Scientist: The target is a RusA family crossover junction endodeoxyribonuclease from Helicobacter: MHLDIEFKTEKIPSVNHTYSMGKNGVFKEKEVSCFQRELSVFANIQAQKQKARFFKGEQLEVALTFSVKNMRRDLDNMLKPVLDALQGIVFKNDCQIMRLTCIKKESKKAYELVYISVSEWNP

The starting nanobody, numbered sequentially along its chain, is: QVQLVESGGGLVRTGGSLRLSCAASGSISDFALFKWYRQAPGLQREWIATIFSEGVTYYASSVEGRFTGSRENEETVYLYLNNLEPEDTAVYYCEVRDLDTLESYWGQGTQVTVSS

Folding the sequences together gives this model.
């Protein structure tokens, strides 16, 4: 069983620290929450269209490619917003992930993209 | 509205190589992704590769390192099958998904047979 998602967005959020609550943390959190909500809805639609069942206990291989307009963005800071958006929608818990591949590339489009592949891990 | 045609299957000996193609006819958007699957007799269809709109390609672990996918353009992809083994014998299918319309189209399949 396998699920592929190509998600278009104006900007992929970047989370350096979870708290950002000193001064304008609320603003930063709303941007992340909006992205996560949109991706969660899109991922659910893709799972239905691809007839991919919810991965409730399987060990998983996940591949993520972040196609960005600004290559100064740190790769690891974009990871959590995406995985959190998939948890509870595509898989139960990210502890199921046995192999995680993350790539950053420069976008050739006017927008940013997240390429997502989720499949069963078969060592 | 969209038809896919796979081609390039055939009979090959163990250790041999083949190139499969999948060509879409009709209108698909710039944001179509292609997926390769295979189905051996009596088994479930197995996903083997995904080729995204920017040519980003992911592989199932069973074929990683031996198979290579590439995207020639928005309408055509290839799958290079190297170091083939008898267990690679299957009908190979292509699917295209248009990410703007969310429509999905399948080809008829191309047979790959690997002899000992």
């Amino acid at each position: 069983m396998h699920l592929d998602i190509e998600f278009k967005t104006e900007k992929i959020p970047s989370v350096n620290h979870t708290y950002s609550m000193g001064k304008n943390g609320v603003f930063k959190e709303k941007e992340v929450s909006c992205f996560q909500r949109e991706l969660s809805v899109f991922a659910n639609i893709q799972a239905q269209k691809q007839k991919a069942r919810f991965f409730k206990g399987e060990q998983l291989e996940v591949a993520l490619t972040f196609s960005v307009k600004n290559m100064r963005r740190d790769l690891d800071n974009m990871l959590k917003p995406v995985l959190d958006a998939l948890q509870g929608i595509v898989f139960k818990n990210d502890c199921q992930i046995m192999r995680l591949t993350c790539i950053k590339k420069e976008s050739k489009k006017a927008y940013e993209l997240v390429y997502i592949s989720v499949s069963e891990w078969n060592p | 509205q969209v038809q896919l045609v796979e081609s390039g299957g055939g009979l090959v000996r163990t250790g041999g190589s083949l190139r499969l193609s999948c060509a879409a006819s009709g209108s698909i958007s710039d944001f179509a992704l292609f997926k390769w699957y295979r189905q051996a007799p009596g088994l479930q269809r197995e996903w083997i590769a995904t080729i995204f709109s920017e040519g980003v390609t992911y592989y199932a672990s069973s074929v990683e390192g031996r198979f290579t996918g590439s995207r020639e353009n928005e309408e055509t992809v290839y799958l290079y099958l190297n170091n083939l083994e008898p267990e690679d014998t299957a009908v190979y299918y292509c699917e295209v998904r248009d990410l703007d319309t969310l429509e999905s189209y399948w080809g008829q399949g191309t047979q790959v047979t690997v002899s000992s």

Colleague: All structures and binding changes here are computed predictions, not measurements.

Scientist: The binder's CDR1 Phe31 rests against target Lys8, Lys109 and Tyr111, and its CDR2 Thr50 hydrogen-bonds to target Asp4. Do Phe31→Trp and Thr50→Asn increase binding, decrease it or leave it unchanged?

Colleague: They decrease predicted binding, and no reliable pose emerges. Either larger side chain might fit poorly.

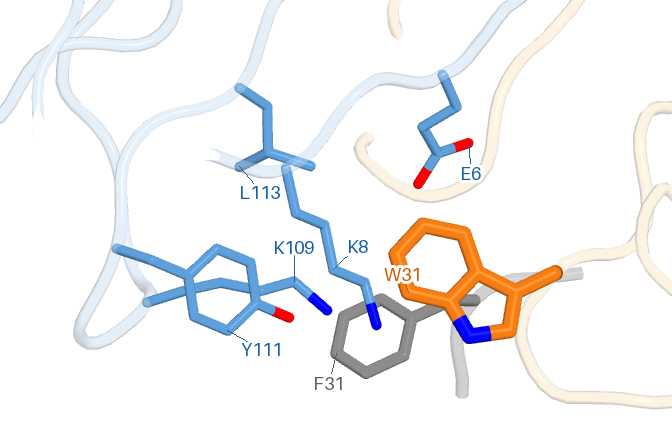
Phe31→Trp near target Lys8, Lys109 and Tyr111, with the old side chain gray, the new one orange and target residues blue. In every panel, a dashed line is a polar contact in that particular model; only those that persist from model to model count as bonds in the text.

Scientist: CDR3 Leu99 lies against target Glu6. Does Leu99→Lys with Thr50→Ile cost us anything?

Colleague: Yes, predicted binding falls sharply, with no dependable pose. Isoleucine lacks the hydroxyl that bonds to target Asp4, a plausible cause.

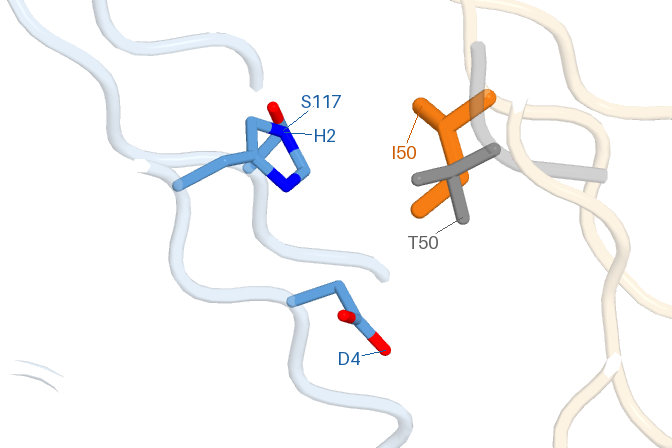
Thr50→Ile near target His2 and Asp4.

Scientist: CDR1 Lys35 forms a salt bridge with target Asp4. Is Lys35→Tyr with Leu99→Lys neutral?

Colleague: No, it's predicted to be very detrimental, and the placement is uncertain. Tyrosine cannot supply the positive charge, which may matter.

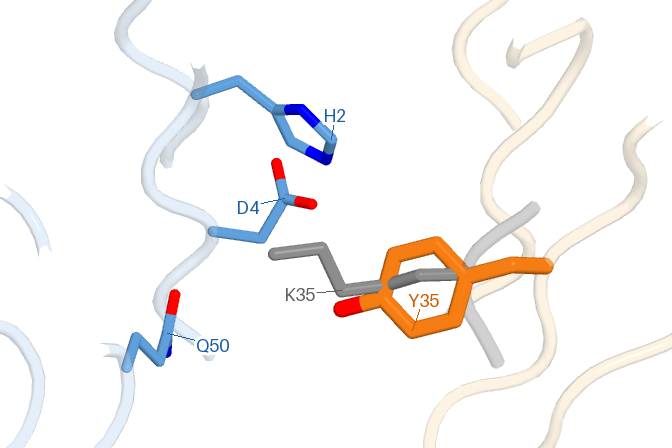
Lys35→Tyr near target Asp4 and Gln50.

Scientist: CDR1 Asp30 grazes target Lys109, while CDR2 Ser53 hydrogen-bonds to target Glu6 through backbone and side chain. Which way do Asp30→Asn and Ser53→Arg move binding?

Colleague: Steeply downward in the model, with no trustworthy pose. Arginine complements glutamate in charge, but may be too long for serine's place.

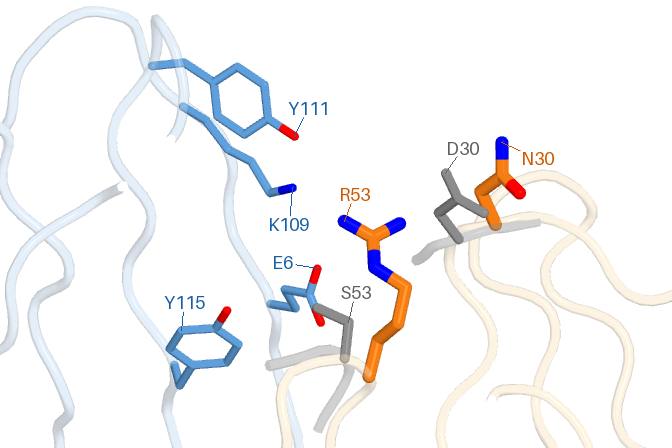
Ser53→Arg and Asp30→Asn near target Glu6 and Lys109.

Scientist: CDR3 Asp100 makes a salt bridge with target Lys8. How would you classify Asp100→Ser with Ser53→Gly?

Colleague: Predicted binding decreases, and the pose is unresolved. The pair removes a charge and a hydroxyl that both had partners, so either could be responsible.

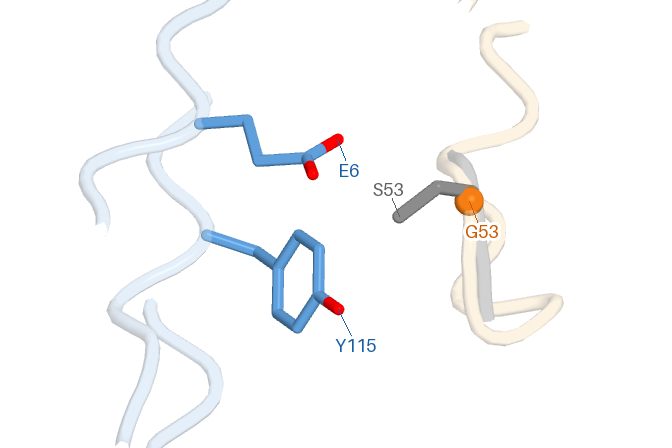
Ser53→Gly near target Glu6 and Tyr115.

Scientist: CDR2 Glu54 pairs with target Lys105 and hydrogen-bonds to target Ser67, Tyr115 and the Lys108 backbone. Is there a cost to Glu54→Leu with Phe31→Ser?

Colleague: Yes, the model loses binding and settles on no pose. Leucine cannot sustain that polar network, though the smaller residue at 31 could contribute.

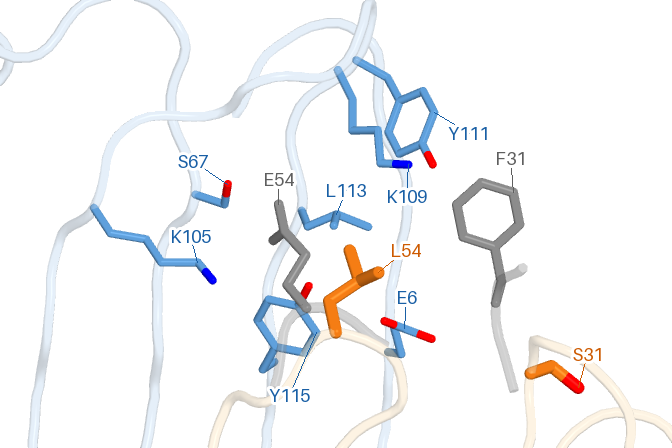
Glu54→Leu and Phe31→Ser near target Ser67, Lys105, Tyr111 and Tyr115.

Scientist: Are Lys35→Arg and Ser53→Lys, facing target Asp4 and Glu6 respectively, neutral?

Colleague: No, they're predicted to do great harm, leaving no credible pose. Matching charges is apparently insufficient, perhaps because the side chains don't fit.

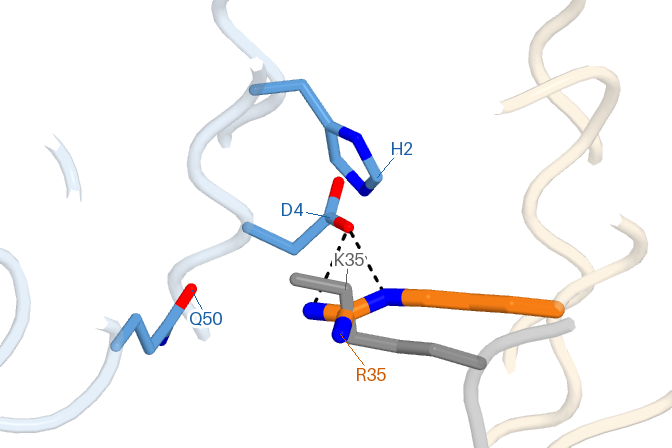
Lys35→Arg near target Asp4 and Gln50.

Scientist: CDR3 Arg97 leans on target Gln50. What direction does binding take with Arg97→Trp plus Glu54→Arg, at the bridge to target Lys105?

Colleague: Downward, by prediction, with the placement in doubt. Reversing the charge beside target Lys105 and Lys109 probably brings repulsion, though tryptophan's share is unknown.

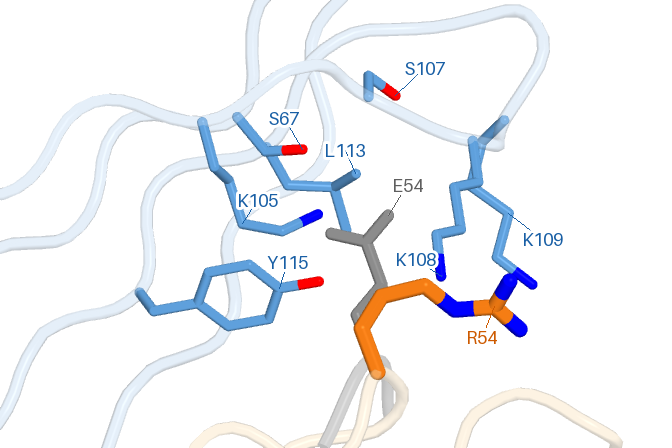
Glu54→Arg, laid onto the parent's pose, near target Lys105, Lys108 and Lys109.

Scientist: CDR3 Leu102 touches target Lys49. How do you classify Leu102→Pro with Leu99→Lys, beside target Glu6?

Colleague: Predicted binding is essentially unchanged, so the parent sequence stays. Lys99 makes a backbone hydrogen bond with target Lys49, and Pro102 has no lasting contact. Both leucines seem replaceable, which points toward Thr50→Ile and Lys35→Tyr in the earlier Lys99 mutants.

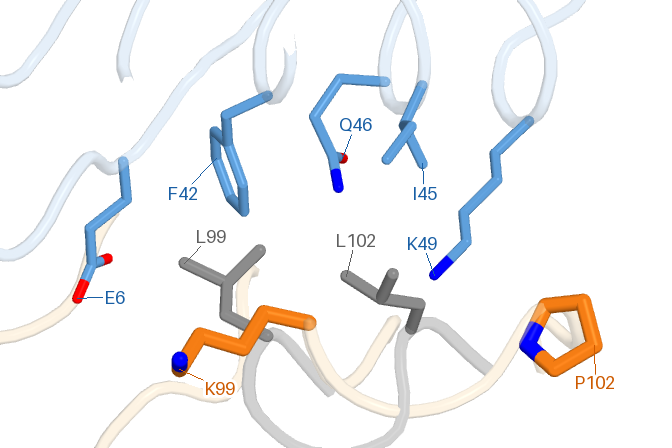
Leu99→Lys and Leu102→Pro near target Glu6, Ile45 and Lys49.

Scientist: Do we pay for Ser53→Tyr and Leu102→Gly, at the contacts with target Glu6 and Lys49?

Colleague: Yes, heavily in the prediction, and no firm pose remains. Every mutant replacing Ser53 has fared worse, suggesting a need for a small hydrogen-bonding residue, although each carried another substitution.

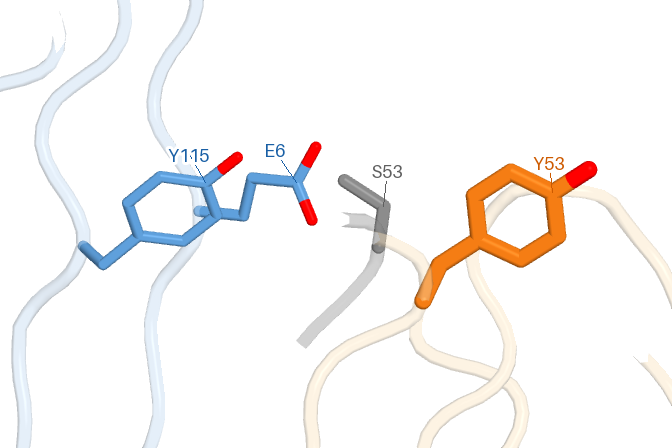
Ser53→Tyr near target Glu6 and Tyr115.

Scientist: CDR2 Phe52 lies across target Asp4, Glu6 and Tyr115. Is Phe52→Arg with Phe31→His neutral?

Colleague: No, it's predicted to be detrimental. Arg52 bridges to target Glu6 and still meets target Tyr115, while His31 only brushes that glutamate. The binder shifts, losing Thr50's bond to target Asp4 and Ser53's backbone bond to target Glu6, which probably outweighs the new bridge.

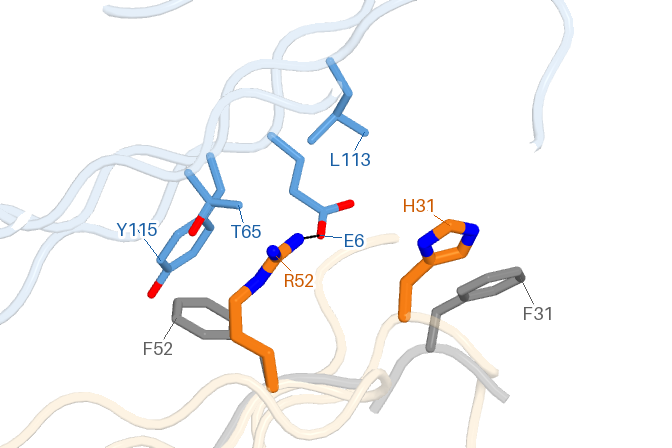
Phe52→Arg and Phe31→His near target Glu6 and Tyr115, with the old binder laid onto the new pose.

Scientist: CDR2 Tyr58 covers target Ala63 and Ser117 and hydrogen-bonds to target Thr65. Where does binding go with Tyr58→Arg and Phe31→Ile?

Colleague: Strongly upward in the model, and this becomes the parent sequence. Arg58 still covers target Ala63 and Ser117 but lacks the Thr65 bonds, and Ile31 has no consistent partner. These contacts don't explain the gain, and neither substitution can be credited alone.

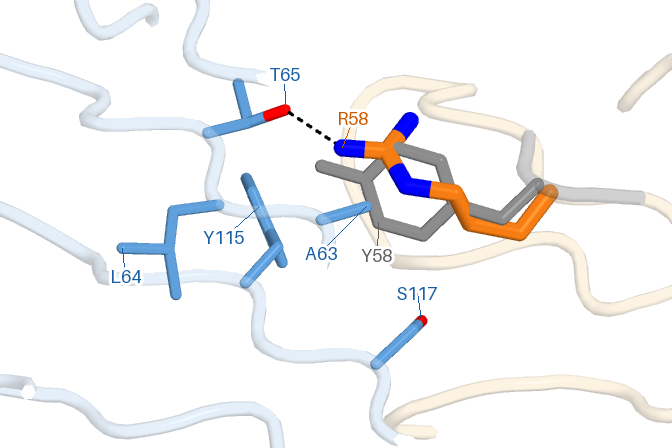
Tyr58→Arg near target Ala63, Thr65 and Ser117.

Scientist: In that parent, Leu102 meets target Phe42, Ile45 and Lys49. How do you classify Leu102→Met with Arg58→Leu, over target Ala63 and Ser117?

Colleague: Predicted binding decreases greatly, without a convincing pose. Position 58 may need the reach and polar tip that tyrosine and arginine share, but methionine isn't cleared.

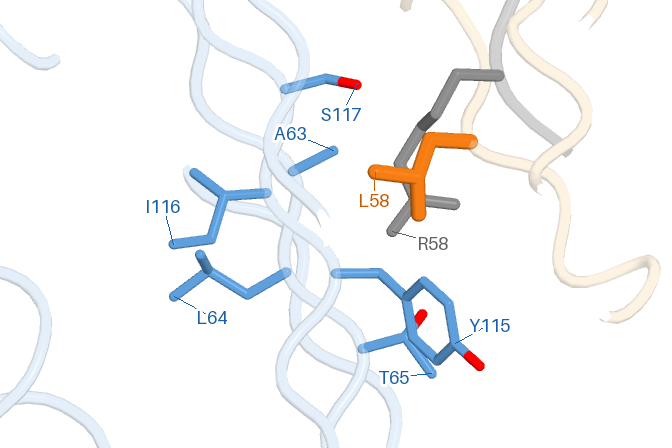
Arg58→Leu near target Ala63, Thr65 and Ser117.

Scientist: Ile31 has no regular contact, and Thr50 still bonds to and lies against target Asp4. Do Ile31→Tyr and Thr50→Ser cost anything?

Colleague: No, they gain predicted binding, and both enter the parent sequence. Tyr31 rests on target Glu6 and Lys8 and hydrogen-bonds to their backbone, while Ser50 keeps the bond to target Asp4. Arg58 and Arg97 gain bonds to the target backbone at Tyr115 and Lys49, respectively. Tyrosine's ring and hydroxyl plausibly help, though serine may too.

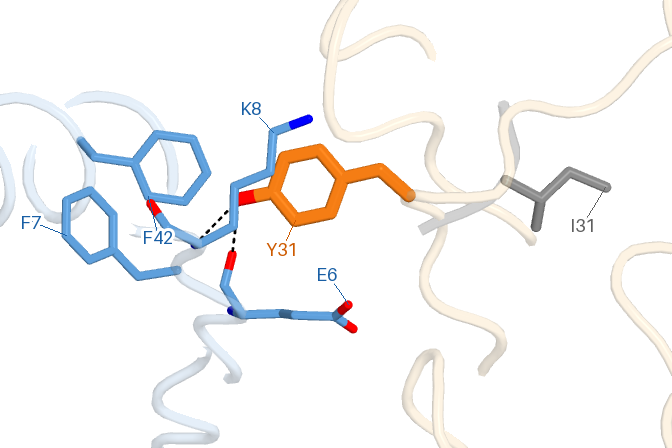
Ile31→Tyr near target Glu6, Phe7 and Lys8, with the old binder laid onto the new pose.

Scientist: Asp30 now forms a salt bridge with target Lys109. Is Asp30→Met neutral alongside Tyr31→Gln, at those backbone bonds?

Colleague: No, the predicted loss is large. Met30 has no stable partner, and Gln31 bonds to target Tyr111 instead. Losing the bridge and tyrosine's hold together is the likely reason.

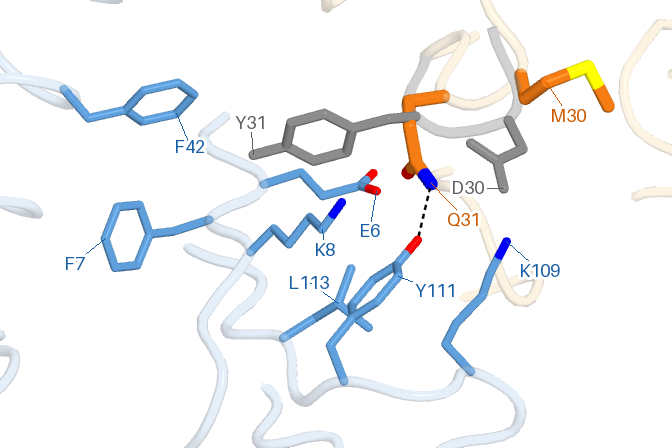
Tyr31→Gln and Asp30→Met near target Glu6, Lys8, Lys109 and Tyr111.

Scientist: In CDR1, Ala32 skims target Glu6, and Leu33 skims target Asp4 and Glu6. Which direction for Ala32→Lys with Leu33→Ile?

Colleague: Far downward, as modelled. Lys32 gains no salt bridge, and Ile33 presses on target Glu6. Arg58 loses its bonds to target Tyr115 and Ser117, so these barely contacting residues may help position the loops.

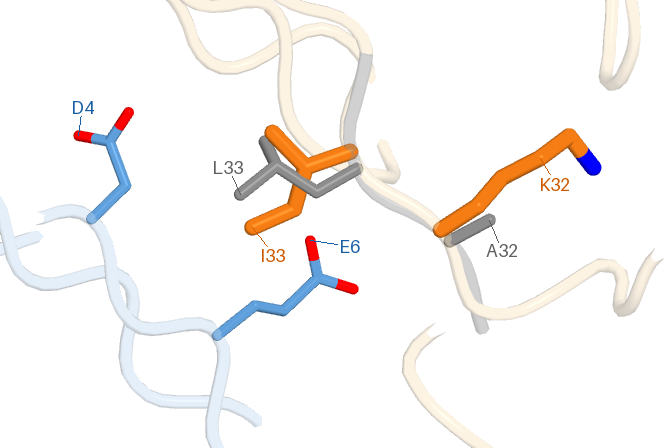
Leu33→Ile and Ala32→Lys near target Asp4 and Glu6.

Scientist: Which design is best overall?

Colleague: The one carrying Phe31→Tyr, Thr50→Ser and Tyr58→Arg, predicted with a confident interface to bind far better than the start: QVQLVESGGGLVRTGGSLRLSCAASGSISDYALFKWYRQAPGLQREWIASIFSEGVTRYASSVEGRFTGSRENEETVYLYLNNLEPEDTAVYYCEVRDLDTLESYWGQGTQVTVSS

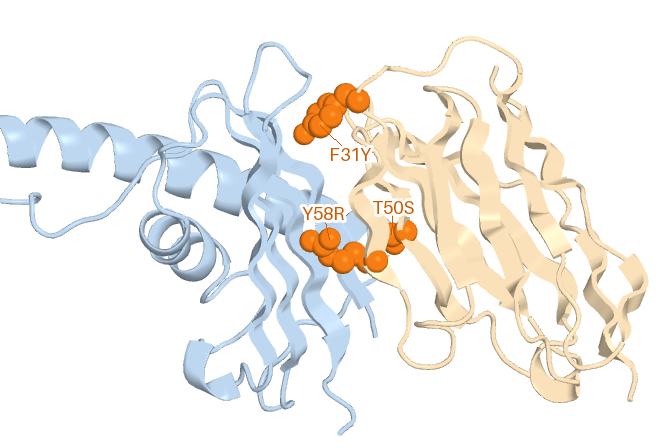
The final complex, with the target pale blue, the binder pale orange and side chains that differ from the start as orange spheres.

Scientist: What does this target want from a binder?

Colleague: The predictions favor a close polar fit along the target strand bearing Asp4, Glu6 and Lys8. On the binder, that means lysine at 35 and a small hydroxyl at 50 for Asp4, serine at 53 for Glu6, and tyrosine at 31 for the strand's backbone. Phe52 supplies an aromatic face against target Tyr115, and Arg58 reaches across target Ala63, Thr65 and Ser117. Acidic binder residues 30, 54 and 100 meet target Lys109, Lys105 and Lys8, respectively.

Binder positions 99 and 102 look more forgiving. The predictions discourage bulk at 53, purely hydrophobic residues at 50, 54 or 58, disturbing 32 and 33, and adding positive charge merely because an acid is nearby. Since the substitutions all came in pairs, each single-position preference remains an inference.